# Reading a nanobody interface on a tetratricopeptide repeat protein

The starting design is a nanobody set against the helices of a tetratricopeptide repeat-containing protein from Lachnospiraceae. All structures and binding effects here are computer predictions, not measurements.

Target: MNIDIPEMLIRAQELQKGGDYTYSRKLYKEFFECNDTHPLRFKALFEVADNYYHAKNYKSAKHGYEDFLEYCSVQEDVTEQESGWIDAYTKLANSRLKMIEQIVDKGKK

Starting nanobody: QVQLQESGGGLVQAGGSLRLSCAASGSVSGIRAMGWYRQAPGKQRELVAAISWIGRIEYANSVKGRFTISRDNAANTVYLQMNSLKPEDTAVYYCNVVYREDGKDDEDYWGQGTQVTVSS

In silico complex, binder last:
Amino acid sequence: MNIDIPEMLIRAQELQKGGDYTYSRKLYKEFFECNDTHPLRFKALFEVADNYYHAKNYKSAKHGYEDFLEYCSVQEDVTEQESGWIDAYTKLANSRLKMIEQIVDKGKK
Amino acid sequence: QVQLQESGGGLVQAGGSLRLSCAASGSVSGIRAMGWYRQAPGKQRELVAAISWIGRIEYANSVKGRFTISRDNAANTVYLQMNSLKPEDTAVYYCNVVYREDGKDDEDYWGQGTQVTVSS
């Protein structure tokens, strides 16, 4: 089942592609906070972290991916569509965390 | 900075109910959690309930099943519904906000406190 993408999230994605990671993540955060049952809340929460990652703010990105994983771990009665998005973004979040770990370890050398 | 406005305390008979509210304003984008602590005379301040910005809720064991924390994100306001109140719930209740700027340590912001008195 397709879900119409809210204009706010379209705008957030365009900002991210254009390199405005600060305003992009603010829109994603606002969407997540104000739409607690919308299926795209998982994307929005993930993208808060991913905007920090693209801005090379790896400390904040790490916290954000950890928040995403925690949020997903306590969700109950998710739809089949939501389950698929949780699975996909969890894989991405874990991959990002591994990349951050490598980047931070190199910086310590 | 974050400013906090608390309301809702008072005197109530045992078994009664009260609802506390705390509205945050100012630089609210860094708020990571909001909640309530309480302090009775001669005791340490203790957590009552907290809700994180991602919606994770924590309660003290002594209030589980009787108190409910909730949040209105659009208003940056947290509520504590206190049911089945007991005299041992008597305390000053403090709104707490955990705030973090990017790349910095957490800071706690505290409300002025509101007295809750439960008479037997």

Numbering runs sequentially along each chain, not by an antibody scheme. In CDR2, the binder's W53 lies against target K29, F32, E33 and L45 and hydrogen-bonds to D67. Binder I54 nestles among target F32, L45, D67, E70 and Y71.

Polar contacts surround this patch. Binder R32, R56 and D102 form salt bridges with target D67, E70 and R25, respectively. Binder R100, D102 and framework N73 hydrogen-bond to target H63, Y52 and the E33 backbone, respectively.

Each step makes substitutions in the template, the best design so far, and is judged against it.

## The contact residues of the CDR loops

Problem: Does R100->S with D102->Y enhance predicted binding?

Solution: No, it reduces it, and the variant cannot be placed reliably. Serine is probably too short to reach target H63, and tyrosine lacks the charge to pair with target R25. Either could be responsible.

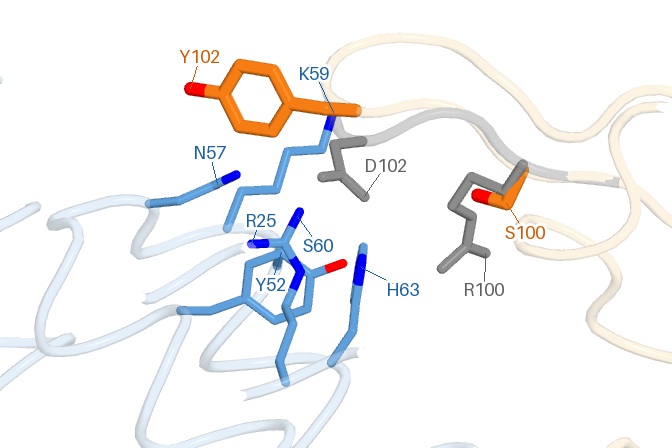
R100->S and D102->Y on the template's pose near target R25, Y52 and H63, with old side chains gray, new ones orange and target residues blue. The close-ups each come from a single predicted structure, whose polar contacts are dashed; only those that persist from model to model count as bonds in the text.

Problem: Is I54->L with G103->A predicted to improve on the template?

Solution: No, a step backward, with no dependable binding geometry. Leucine branches differently and may fit less well between target F32, L45 and Y71. Alanine may also restrict CDR3 where glycine brushes target K59 and S60.

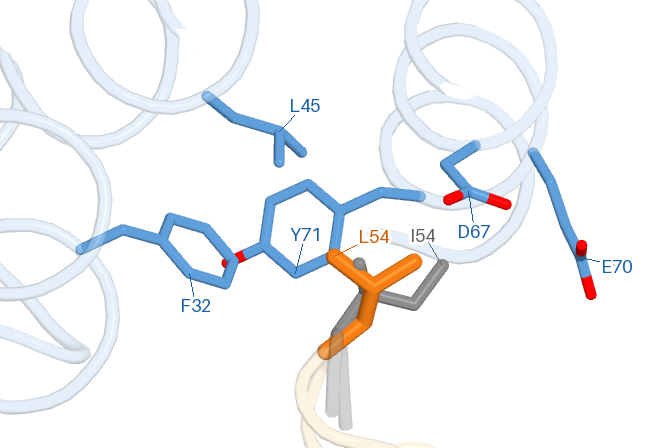
I54->L beside target F32, L45 and Y71.

Problem: Is I54->H modelled as affinity-enhancing, affinity-reducing or affinity-neutral?

Solution: Affinity-reducing, with its placement uncertain. This lone substitution suggests that a flat, polar ring is a poor replacement for isoleucine against target F32, L45 and Y71.

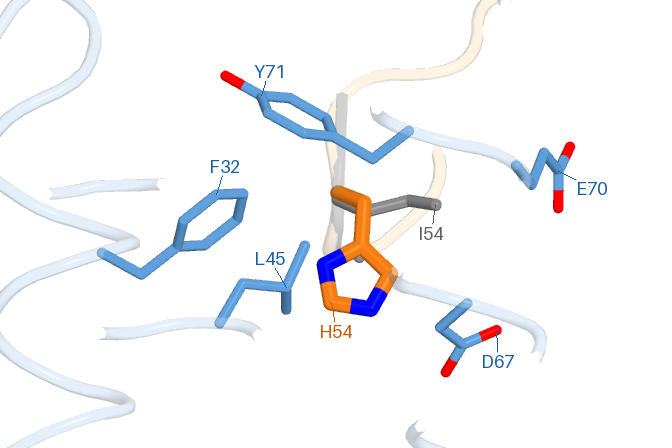
I54->H on the template's pose, among target F32, L45 and Y71.

Problem: Should we expect R32->K to leave binding intact or change it?

Solution: Expect it roughly intact. This CDR1 position loses its salt bridge to target D67 and only grazes target Y52, while binder W53 gains contact with target V48. The bridge may be dispensable, or the new packing may compensate.

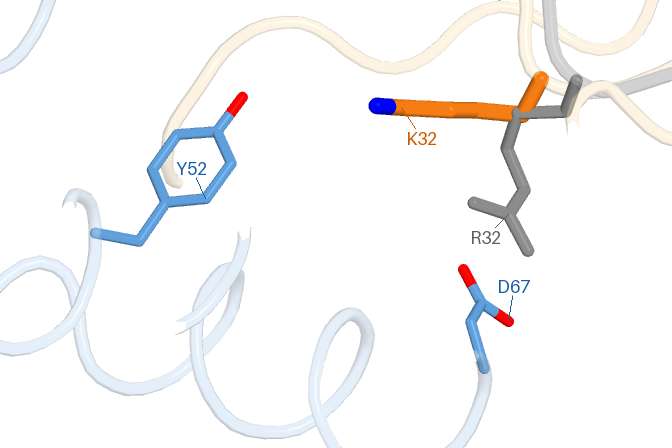
R32->K near target Y52 and D67.

Problem: Does I54->N with R56->W strengthen modelled binding?

Solution: No, it weakens it, leaving no trustworthy pose. Asparagine brings a polar amide to a largely oily patch, and tryptophan cannot form a salt bridge with target E70. Their effects cannot be separated.

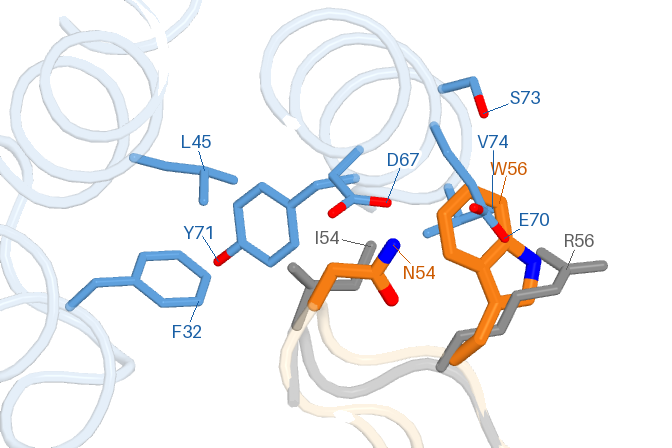
I54->N and R56->W on the template's pose, near target F32, E70 and Y71.

Problem: Are I54->V and D102->I together a predicted improvement?

Solution: No, a setback, and the docking is uncertain. Valine is one carbon smaller and may leave a gap by target F32 and L45. Isoleucine offers neither a charge for target R25 nor a hydrogen bond for Y52.

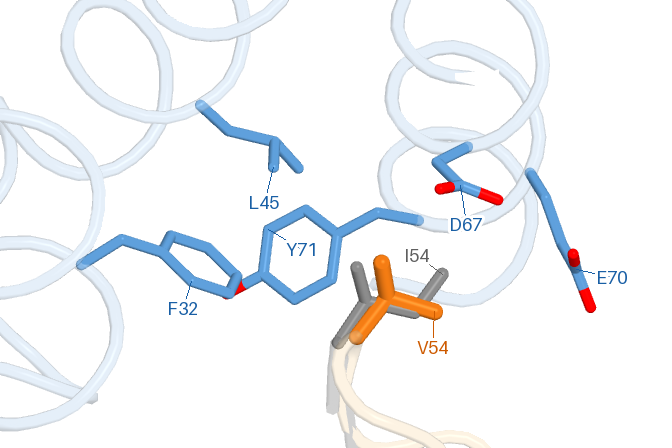
I54->V on the template's pose, beside target F32, L45 and Y71.

Problem: How would you categorise the predicted effect of I31->M with D102->S?

Solution: Affinity-reducing, without a reliable pose. Binder I31 in CDR1 has no lasting contact to lose, so suspicion falls on removing the charge opposite target R25, though methionine could disturb its own loop.

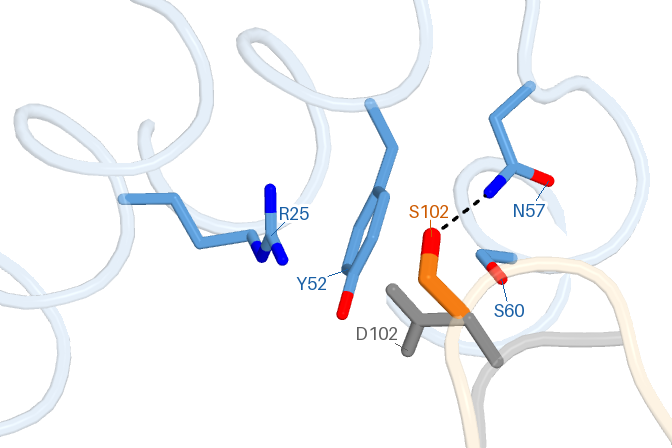
D102->S near target R25, Y52 and N57.

Problem: Should R32->F with I54->L be expected to change binding?

Solution: Yes, for the worse, and no convincing arrangement emerges. Phenylalanine cannot pair with target D67, but lysine lost that bridge at little cost. The ring's bulk or leucine's shape seems a likelier cause.

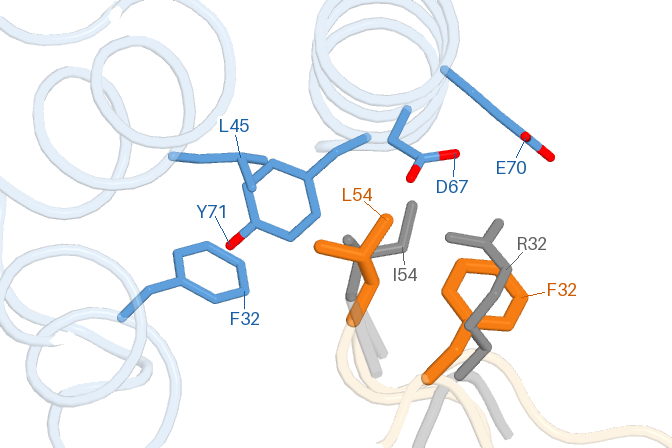
R32->F and I54->L near target F32, D67 and Y71.

Problem: Does W53->P with I54->R enhance computed binding?

Solution: No, it reduces it, and the pose is in doubt. Proline removes the broad ring lying on target F32 and L45, along with its hydrogen bond to D67. Arginine puts a charge against the same hydrophobic patch.

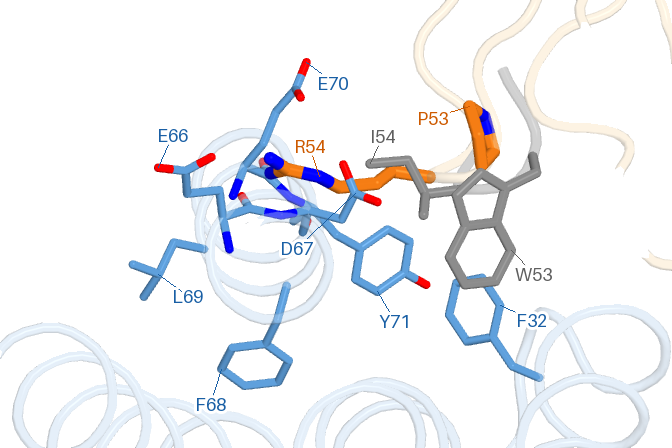
W53->P and I54->R on the template's pose, near target F32, D67 and Y71.

## Around the target's R25, K26 and K29

Problem: Is S29->T with D102->L predicted to beat the template?

Solution: No, it falls behind, with no secure placement. Threonine is a modest change where serine only skims target K29. Leucine cannot keep aspartate's polar bonds to target R25 and Y52, plausibly the greater loss.

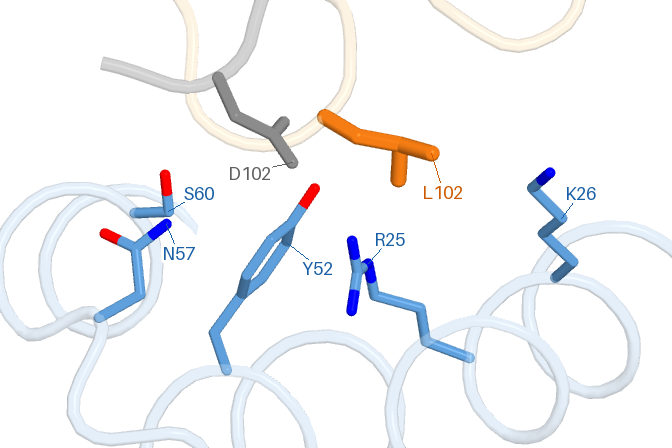
D102->L near target R25, K26 and Y52.

Problem: Which category does the prediction give S29->D: enhancing, reducing or neutral?

Solution: Affinity-enhancing. Where serine hardly met the target, aspartate forms a salt bridge with target R25, rests against K26 and makes a backbone hydrogen bond with K29. Its negative charge appears to suit this basic stretch of helix. The template now carries D29.

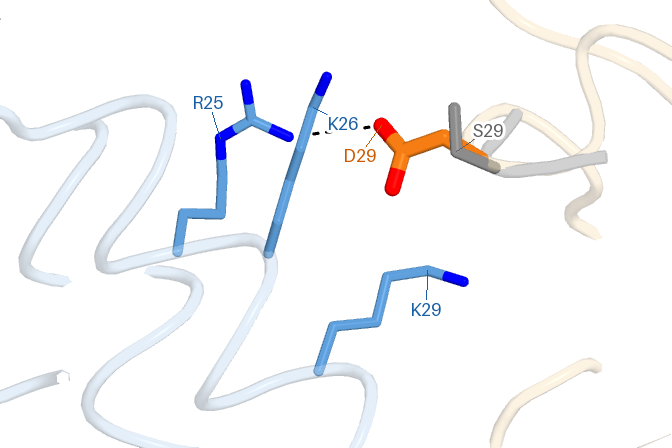
S29->D facing target R25, K26 and K29.

Problem: Should we expect D29->R to preserve binding or alter it?

Solution: Expect a large change for the worse, with no credible pose. A long, positive side chain replaces the partner of target R25 and is probably repelled by it and the neighbouring lysines.

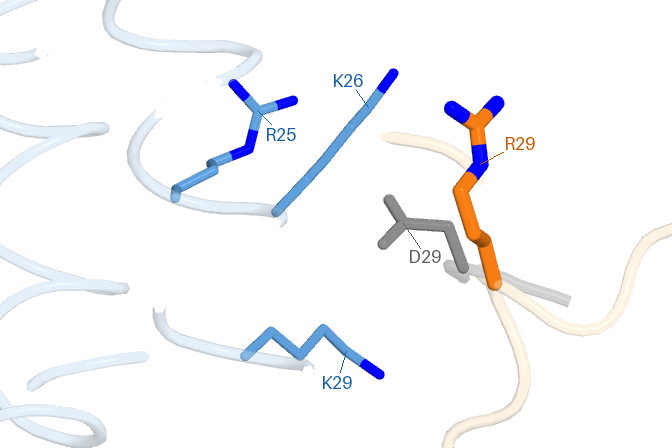
D29->R facing target R25, K26 and K29.

Problem: Does D29->E with I54->V enhance predicted binding?

Solution: No, it reduces it, and the fit is unresolved. Glutamate keeps the charge for target R25 but is longer, while valine trims the packing on target F32 and L45. Glutamate's own effect remains unknown.

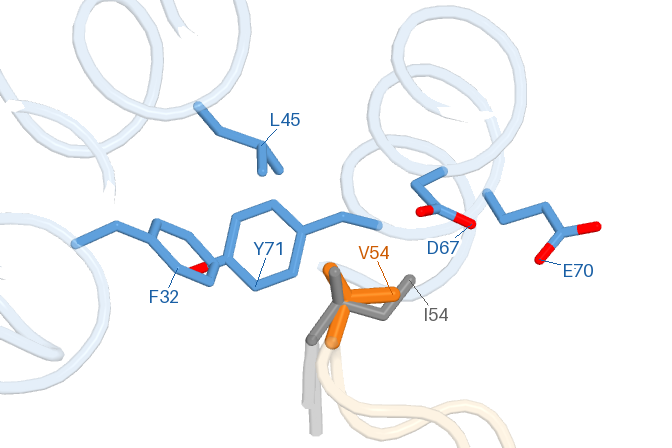
I54->V beside target F32, L45 and Y71.

## CDR2's flank and the CDR3 loop

Problem: Is G55->R with R56->I a predicted improvement on the template?

Solution: Yes, an improvement. Glycine made no stable contact, whereas R55 hydrogen-bonds to the backbone of target F32 and lies against F32 and D36. I56 gives up the salt bridge to target E70 but packs against E70 and V74. The wider contact plausibly outweighs that loss, though neither substitution is tested alone. Both join the template.

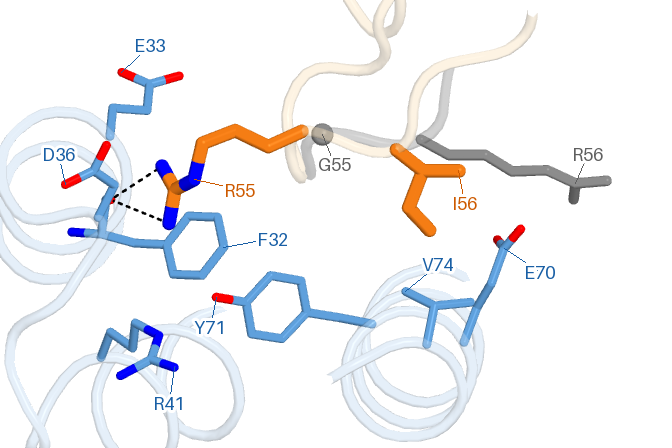
G55->R and R56->I near target F32, D36, E70 and V74.

Problem: How would you classify E58->K with K104->G for modelled affinity?

Solution: Affinity-enhancing, though the contacts do not explain it. Binder position 58 in CDR2 makes no steady contact either way, and position 104 in CDR3 still just brushes target K59. Removing a positive charge near that lysine might help. Both are carried forward.

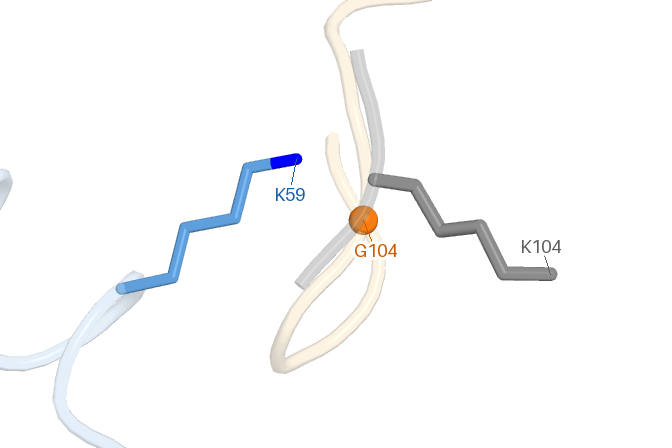
K104->G near target K59.

Problem: Should D102->S alone be expected to leave binding intact?

Solution: No, it is predicted to worsen. Serine hydrogen-bonds to target N57 but loses the salt bridge to R25 and both the hydrogen bond and packing with Y52. This isolates position 102 and suggests the new bond is poor compensation.

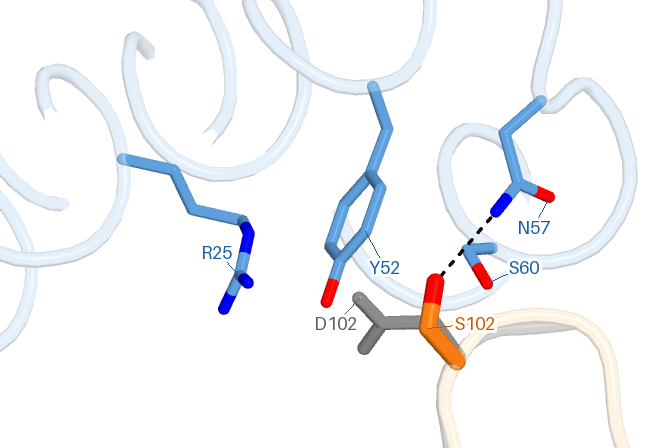
D102->S among target R25, Y52 and N57.

## Position 28 in CDR1

Problem: Does V28->T enhance predicted binding?

Solution: No, it is essentially unaltered. The side chains are similar in shape and neither holds a contact with the target, so the template keeps valine.

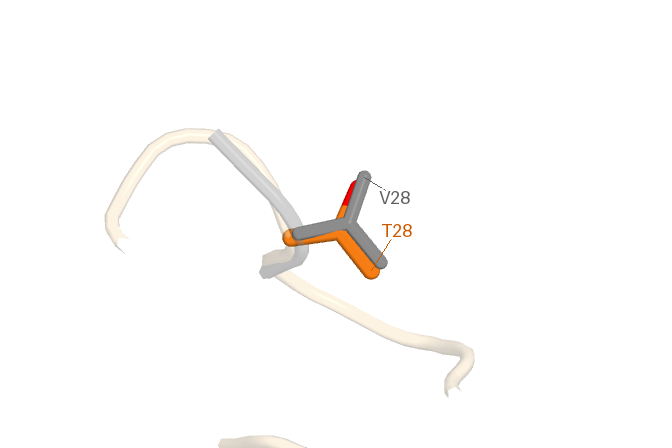
V28->T, with no target residue close enough to draw.

## What this target wants

The best design comes from step 15 and carries S29->D, G55->R, R56->I, E58->K and K104->G. It is predicted to bind far better than the start, with moderate confidence in the modelled interface.

Final nanobody: QVQLQESGGGLVQAGGSLRLSCAASGSVDGIRAMGWYRQAPGKQRELVAAISWIRIIKYANSVKGRFTISRDNAANTVYLQMNSLKPEDTAVYYCNVVYREDGGDDEDYWGQGTQVTVSS

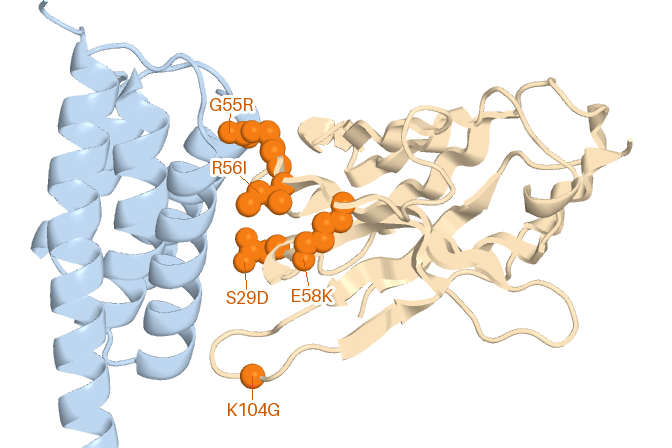
The whole final complex, with the target pale blue, the binder pale orange and changed side chains as orange spheres.

The predictions favor a hydrophobic centre, with binder W53 and I54 covering target F32 and L45. Every variant replacing I54 fares worse, although only histidine is tested alone. Next door they favor R55 and I56 as a pair, extending the interface to target D36 and V74.

On the basic side, they favor aspartate at binder 102 for target R25 and Y52. Aspartate at binder 29 also helps when introduced, although its contacts are not among the steady ones in the final model. There, binder D105 pairs with target K59, the G103 backbone hydrogen-bonds to target S60, R100 rests on target H63, and N73 holds the target's E33 backbone.

They argue against arginine at binder 29, removing the charge at 102, and reshaping or adding polarity at 54. The starting salt bridges to target D67 and E70 appear more negotiable.